Researcher: How does a binder grip a mostly helical site where greasy side chains lie among acidic ones? It has to cover the former while giving the carboxylates polar partners. The target is a tetratricopeptide repeat-containing protein from Carnobacteriaceae, and the binder is a nanobody.

Target sequence: MQPEKRENEPIICIEPSAEFYFKRGWKAFQKSRLHDAEKYFERAASLAQDEMDRVFGLCQVALIKQHQGNYQASADLLESLIKGGLGYFPEVYYFQANNFAFLEDFLRALKYTQVYLYLEPSGDYQQEAEQFQAELEIELDNF

Starting nanobody: QVQLQESGGGLVQAGGSLRLSCAASGNTFSRYAMGWYRQAPGKEREFVAAISRSGNTKYADSVKGRFTISRDNAKNTVYLQMNSLKPEDTAVYYCASGVRRYWGQGTQVTVSS

Predicted starting complex, target first:
Amino acid sequence: MQPEKRENEPIICIEPSAEFYFKRGWKAFQKSRLHDAEKYFERAASLAQDEMDRVFGLCQVALIKQHQGNYQASADLLESLIKGGLGYFPEVYYFQANNFAFLEDFLRALKYTQVYLYLEPSGDYQQEAEQFQAELEIELDNF
Amino acid sequence: QVQLQESGGGLVQAGGSLRLSCAASGNTFSRYAMGWYRQAPGKEREFVAAISRSGNTKYADSVKGRFTISRDNAKNTVYLQMNSLKPEDTAVYYCASGVRRYWGQGTQVTVSS
């Protein structure tokens, strides 16, 4: 029986934080590792110390679900944030409009597209949302 | 299940014309507006034209007056008539429906100068 080899060096553990998991989520997403990205953003949201960071993390989870084609799950998550008064990020309305379009709820998709355009008339998705609105109006065929 | 198949692409000289067709199968044609999109190399896919179930149309500014979208309900087919073609119209053209939910495989249009 060999004597146990002793190591007197301490084990240094990196204590995880919301920021640690946000960074891992971004890296995983950039590599198209969507399952890993979702897990990291969920963990980041659970560790967040303020409501804004928690909601931001949940929005990333919802966007990952959308990229996976899980439109109903994404819509349920974003709807819970919006109806819970946690619509801090106007981009959520445009993401939600895309969810409802994929779910063939074109009336709600138009409604949320219009909310985004109202809140962010010069936002990052303004041009895309204006074009999306036009396509939704053609789809609804309001005579 | 929705299936869209484009045809009619090819090589054409600037100033020429092409007509693209999109045959729809399943319930797509009767349920949705139909649209055309295009993607040039190294660019994002962009809207070209759409037509509602009742025949209302919309066009991208870059193609207004040159392109005409139409539909033939008897044949479950949507068309894109492209006139006065320019080299900048070179792209893969995609048929779509369901507000970008369903897509064809695309057809290449190449406009030489």

Modeller: The structures and binding effects here are all computed, not measured. Numbering runs sequentially along each chain, without an antibody scheme. Each round starts from the best design so far, the parent.

Researcher: In the binder's CDR2, Arg53 hydrogen-bonds to the backbone of target Glu139, and Ser54 to target Asp141. Would binding be better or worse after Arg53 to Lys and Ser54 to Gly?

Modeller: Neither; it is predicted to be similar, so the parent stays. Both new residues only graze the target, suggesting those hydrogen bonds are dispensable.

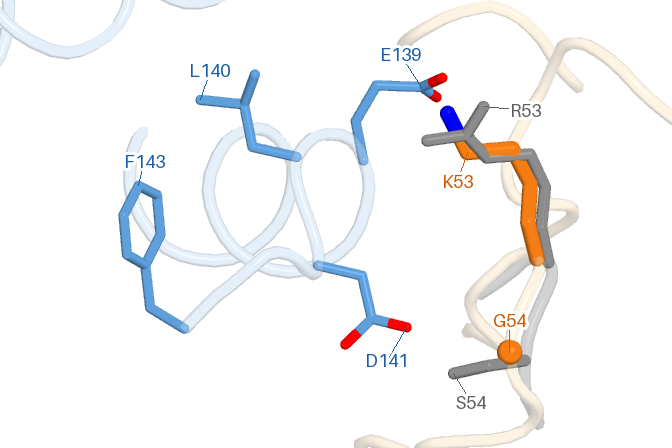
Arg53 to Lys and Ser54 to Gly near target Glu139 and Asp141, with old side chains gray, new ones orange and target residues blue. Here and below, any dashes link polar atoms that lie close in one sampled model; the description keeps to bonds found in a majority of the models.

Researcher: Binder Ser52 rests against target Ile138 and hydrogen-bonds to Asp141. In CDR3, Arg101 lies against target Phe102, bonds to its backbone and forms a salt bridge with Glu104. How does Ser52 to Arg with Arg101 to Tyr fare?

Modeller: It fares far worse in the prediction, with no reliable bound arrangement. Either substitution could be responsible.

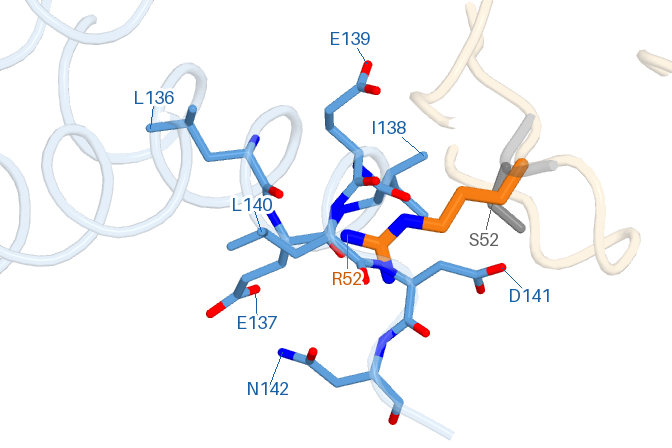
Ser52 to Arg, overlaid on the parent's pose, near target Ile138 and Asp141.

Researcher: Does Ser52 to Tyr alone, at that same contact with target Ile138 and Asp141, improve binding?

Modeller: No, predicted binding is far worse, and the binder's placement is uncertain. A ring probably cannot fit where serine's small hydroxyl reaches the aspartate.

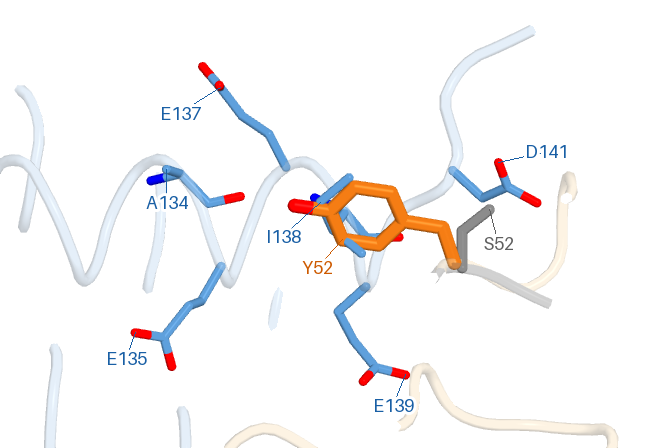
Ser52 to Tyr, overlaid on the parent's pose, near target Ile138 and Asp141.

Researcher: Gly98 in CDR3 skims target Ala101, Phe106 and Glu139, while binder Arg101 holds target Phe102 and Glu104. Does Gly98 to Lys with Arg101 to Ile improve or spoil binding?

Modeller: It is expected to spoil it badly. No dependable pose emerges; crowding at 98, loss of the salt bridge, or both could be the cause.

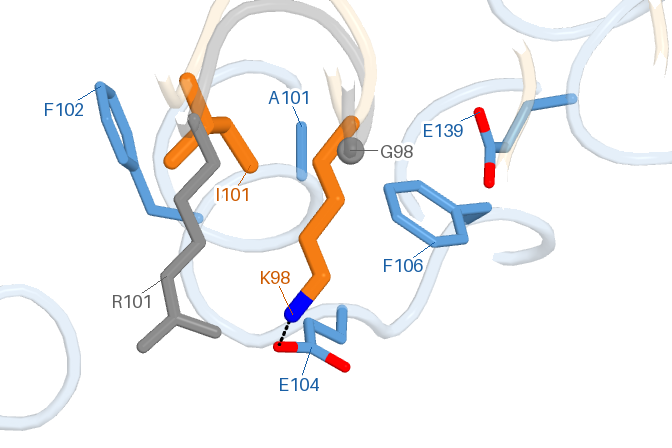
Gly98 to Lys and Arg101 to Ile near target Phe102, Glu104 and Phe106.

Researcher: Val99 in CDR3 nestles among target Phe106, Phe132, Leu136 and Glu139. Is binding gained or reduced with Val99 to Pro?

Modeller: Sharply reduced, by prediction, and the new contacts are unclear. Proline restricts the backbone and may bend the loop away from this largely hydrophobic patch.

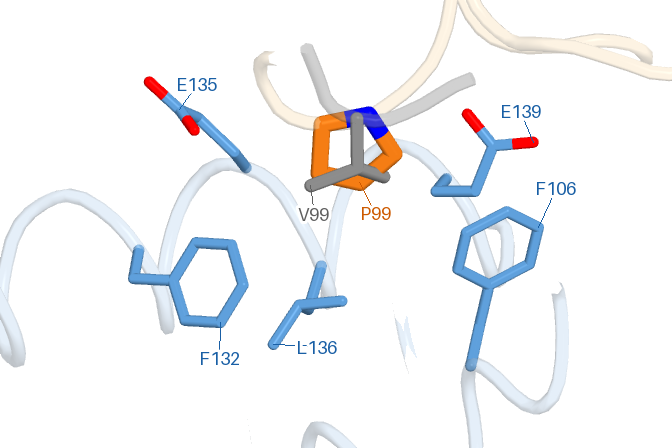
Val99 to Pro beside target Phe106, Phe132 and Leu136.

Researcher: With only Gly98 to Leu, where the binder brushes target Ala101, Phe106 and Glu139, is it a weaker or stronger partner?

Modeller: Weaker, the prediction suggests, with no trustworthy pose. The loop may need glycine's flexibility or lack room for a side chain.

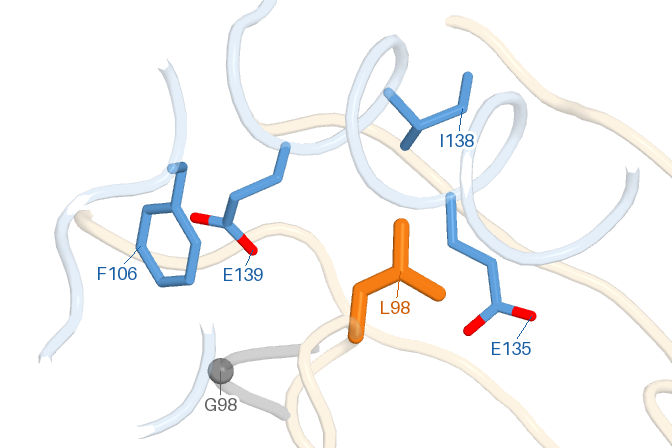
Gly98 to Leu, overlaid on the parent's pose, near target Phe106 and Glu139.

Researcher: In CDR2, Ser52 contacts target Ile138 and Asp141, while Thr57 scarcely reaches that isoleucine. Would binding be better or worse after Ser52 to Ile and Thr57 to Ile?

Modeller: Far worse, as modelled, and the docking is unresolved. Losing serine's small polar group would fit the earlier rounds, though position 57 may contribute.

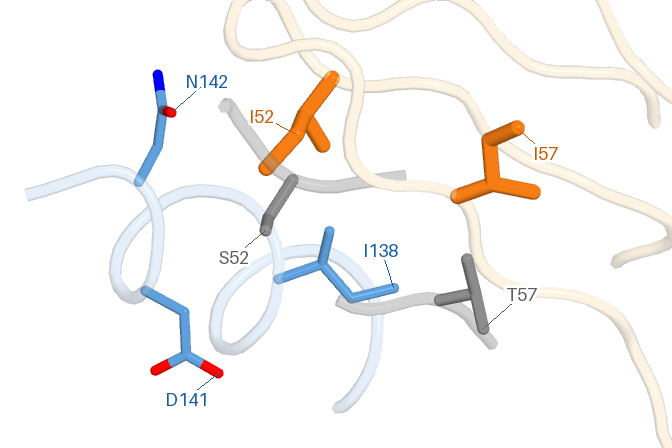
Ser52 to Ile and Thr57 to Ile near target Ile138 and Asp141.

Researcher: How does Arg101 to Gly fare, removing the binder side chain that meets target Phe102 and Glu104?

Modeller: It is predicted to fare far worse, without a settled pose. This isolates position 101: its packing and salt bridge probably matter, although glycine may also loosen the loop.

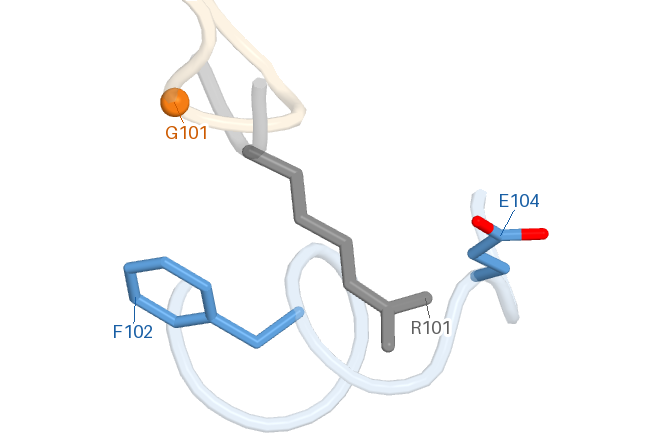
Arg101 to Gly beside target Phe102 and Glu104.

Researcher: In CDR1, Tyr32 hydrogen-bonds to target Glu104 and lies against it, Phe106 and Glu139. Binder Ala33 touches target Ile138 and Glu139, bonding to the latter through its own backbone. Does Tyr32 to Arg with Ala33 to Val help?

Modeller: No, computed binding drops steeply, leaving no credible pose. Lost aromatic packing and added bulk at 33 are both plausible causes.

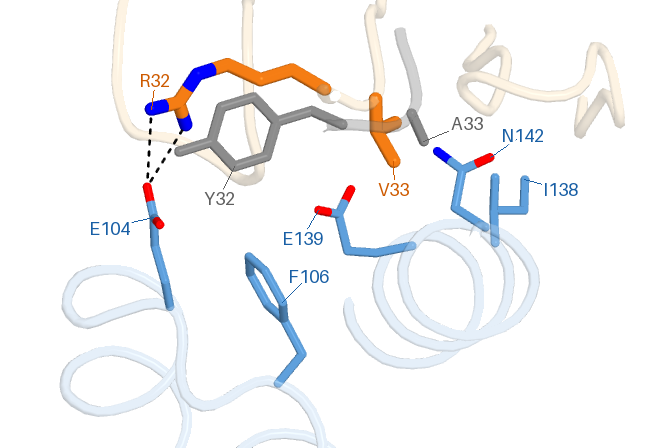
Tyr32 to Arg and Ala33 to Val near target Glu104, Phe106, Ile138 and Glu139.

Researcher: Does Tyr32 to Val alone, replacing the ring against target Glu104, Phe106 and Glu139, improve or spoil binding?

Modeller: It spoils predicted binding severely. The geometry is uncertain, but valine has no hydroxyl for the hydrogen bond and presumably lacks the ring's reach.

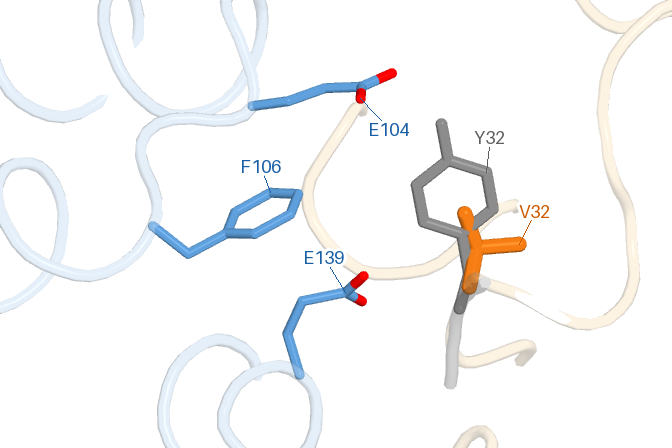
Tyr32 to Val beside target Glu104, Phe106 and Glu139.

Researcher: Back at binder Val99, among target Phe106, Phe132, Leu136 and Glu139, is binding gained or reduced with Val99 to Phe?

Modeller: Gained, in the prediction, and this becomes the parent. The ring keeps the first three contacts and trades target Glu139 for Ala101 and Glu135. Fuller coverage of the patch probably outweighs binder Tyr32 losing touch with target Phe106.

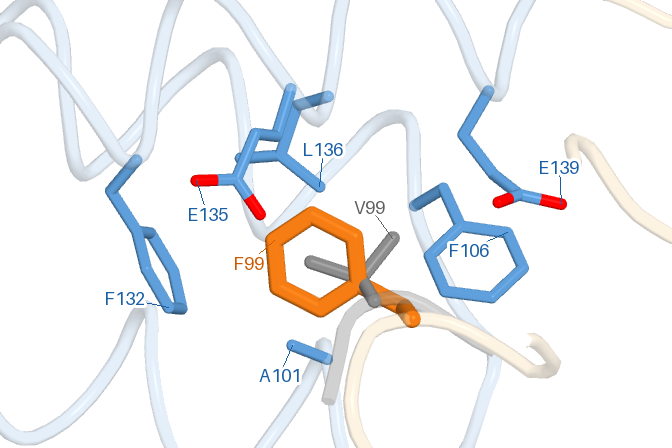
Val99 to Phe among target Ala101, Phe106, Phe132, Glu135 and Leu136.

Researcher: Phe99 to Ala removes that ring from target Ala101, Phe106, Phe132, Glu135 and Leu136. Is this a weaker or stronger partner?

Modeller: Weaker, as computed. Alanine touches target Phe106, Leu136 and Glu139 but misses Phe132, probably underfilling the patch. Other contacts shift too: binder Tyr32 lets go of target Glu104, while binder Arg100 gains a salt bridge to it. Phe99 stays.

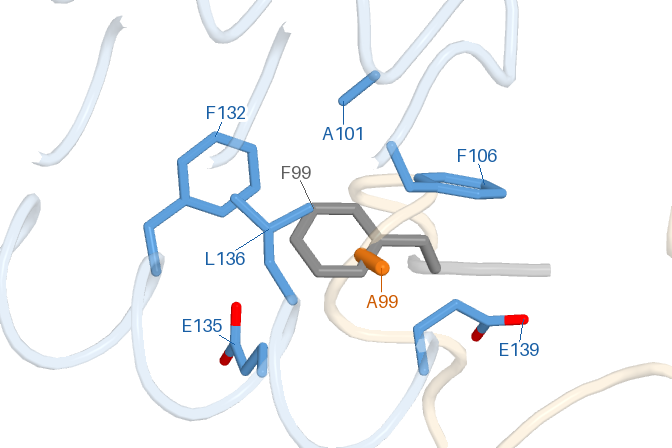
Phe99 to Ala among target Phe106, Phe132 and Leu136.

Researcher: With binder Phe99 on that patch and Arg101 against target Phe102 and Glu104, would binding be better or worse after Phe99 to Leu and Arg101 to Lys?

Modeller: Better, by prediction, and both carry forward. Leucine contacts target Phe106, Phe132, Glu135 and Leu136, and lysine keeps the backbone hydrogen bond and salt bridge. Binder Tyr32 also regains target Phe106. The side chains may fit together more comfortably, but neither substitution can take the credit alone.

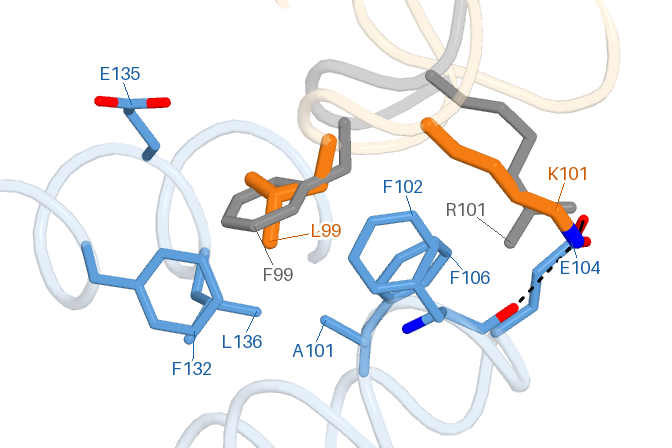
Phe99 to Leu and Arg101 to Lys near target Phe102, Glu104, Phe106 and Phe132.

Researcher: How does Leu99 to Glu fare, where leucine meets target Phe106, Phe132, Glu135 and Leu136?

Modeller: It fares far worse in the model. Glutamate still reaches the patch but loses target Phe132 and sits close to Glu135 and Glu139. Binder Ser54 also loses its backbone bond to target Asp141. Repulsion and the cost of burying a charge are the likely reasons.

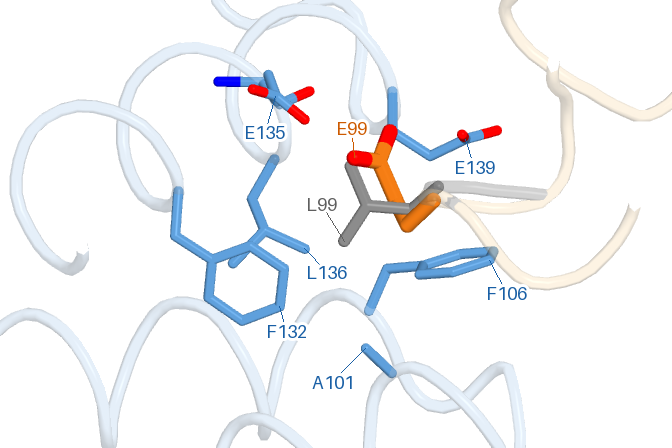
Leu99 to Glu near target Phe106, Glu135, Leu136 and Glu139.

Researcher: Binder Ala33 sits against target Ile138 and Glu139. Does Ala33 to Phe make it bind better?

Modeller: No, it is expected to bind far worse, and cannot be placed reliably. The ring may push CDR1 away, breaking its backbone bond to target Glu139.

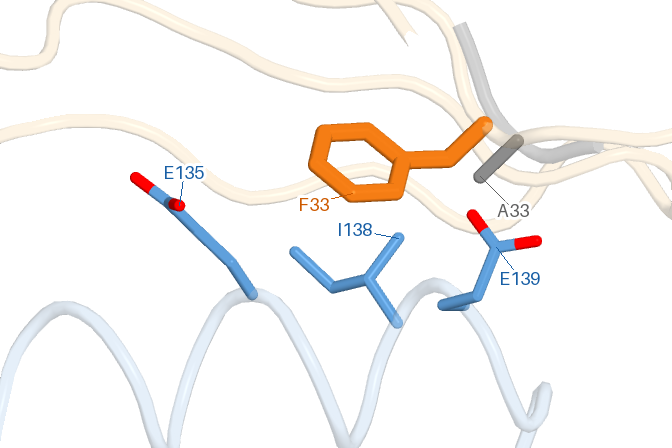
Ala33 to Phe beside target Glu135, Ile138 and Glu139.

Researcher: Binder Ser54 now hydrogen-bonds to target Asp141 through both backbone and side chain. Does Ser54 to Arg improve or spoil binding?

Modeller: It seems to do neither in the prediction, so serine stays. Arginine forms a salt bridge with target Asp141 and bonds to the backbone of Phe143, perhaps merely replacing what serine supplies.

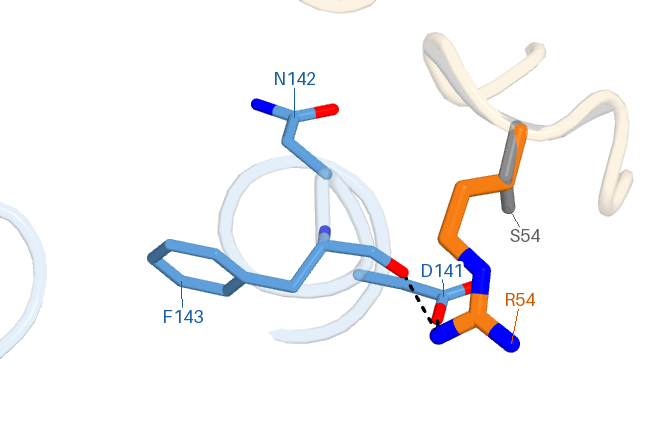
Ser54 to Arg beside target Asp141 and Phe143.

Researcher: Asn56 in CDR2 hydrogen-bonds to target Asp141 and leans on Phe143. Is binding gained or reduced with Asn56 to Asp?

Modeller: Neither; modelled binding is about unchanged, and the parent stays. Both contacts go, and the new carboxylate lies near target Asp141. The contacts don't explain this tolerance.

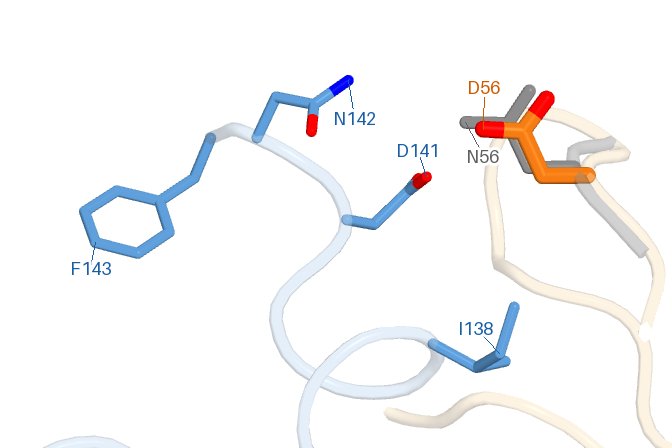
Asn56 to Asp near target Asp141 and Phe143.

Researcher: Ala33 to Arg replaces the methyl group against target Ile138 and Glu139. Is that variant a weaker or stronger partner?

Modeller: Much weaker, the prediction says, with no clear binding mode. As with phenylalanine, size is the likely obstacle, despite the acids nearby.

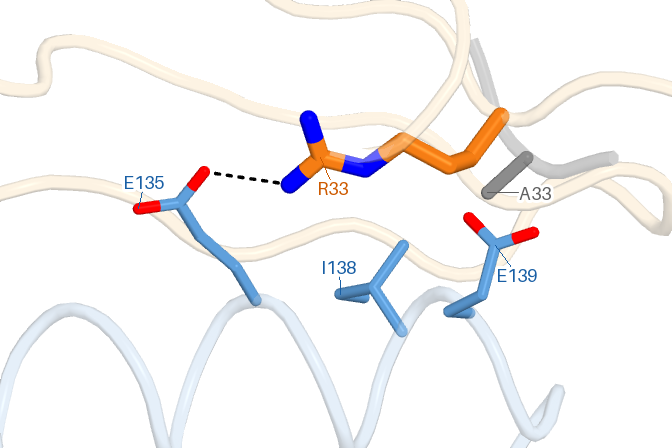
Ala33 to Arg beside target Glu135, Ile138 and Glu139.

Researcher: Which design is best overall?

Modeller: The one carrying Val99 to Leu and Arg101 to Lys. It is predicted to bind far better than the starting nanobody, with a confidently modelled interface.

Final sequence: QVQLQESGGGLVQAGGSLRLSCAASGNTFSRYAMGWYRQAPGKEREFVAAISRSGNTKYADSVKGRFTISRDNAKNTVYLQMNSLKPEDTAVYYCASGLRKYWGQGTQVTVSS

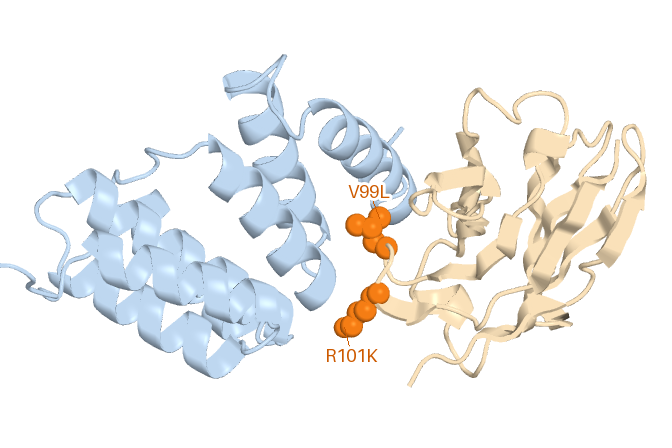
The whole final complex, target pale blue and binder pale orange, with binder Leu99 and Lys101 as orange spheres.

Researcher: So what does this target want from a binder?

Modeller: The predictions favor a sizeable hydrophobic side chain at binder position 99, covering target Phe106, Phe132 and Leu136, and a long positive one at 101, reaching target Phe102 and Glu104. They favor keeping the binder's aromatic Tyr32 and its small Ala33, Ser52 and Gly98. Binder Arg31 pairs with target Glu104, and binder Tyr37 and Arg100 with target Glu135, though no round tests them. Binder positions 53, 54 and 56 accept the substitutions tried without predicted gain.

The predictions argue against bulk at binder positions 33, 52 and 98, against proline, alanine or a negative charge at 99, and against stripping the side chain from 101. Even on this acidic surface, extra positive charge brings no predicted benefit at the positions tried.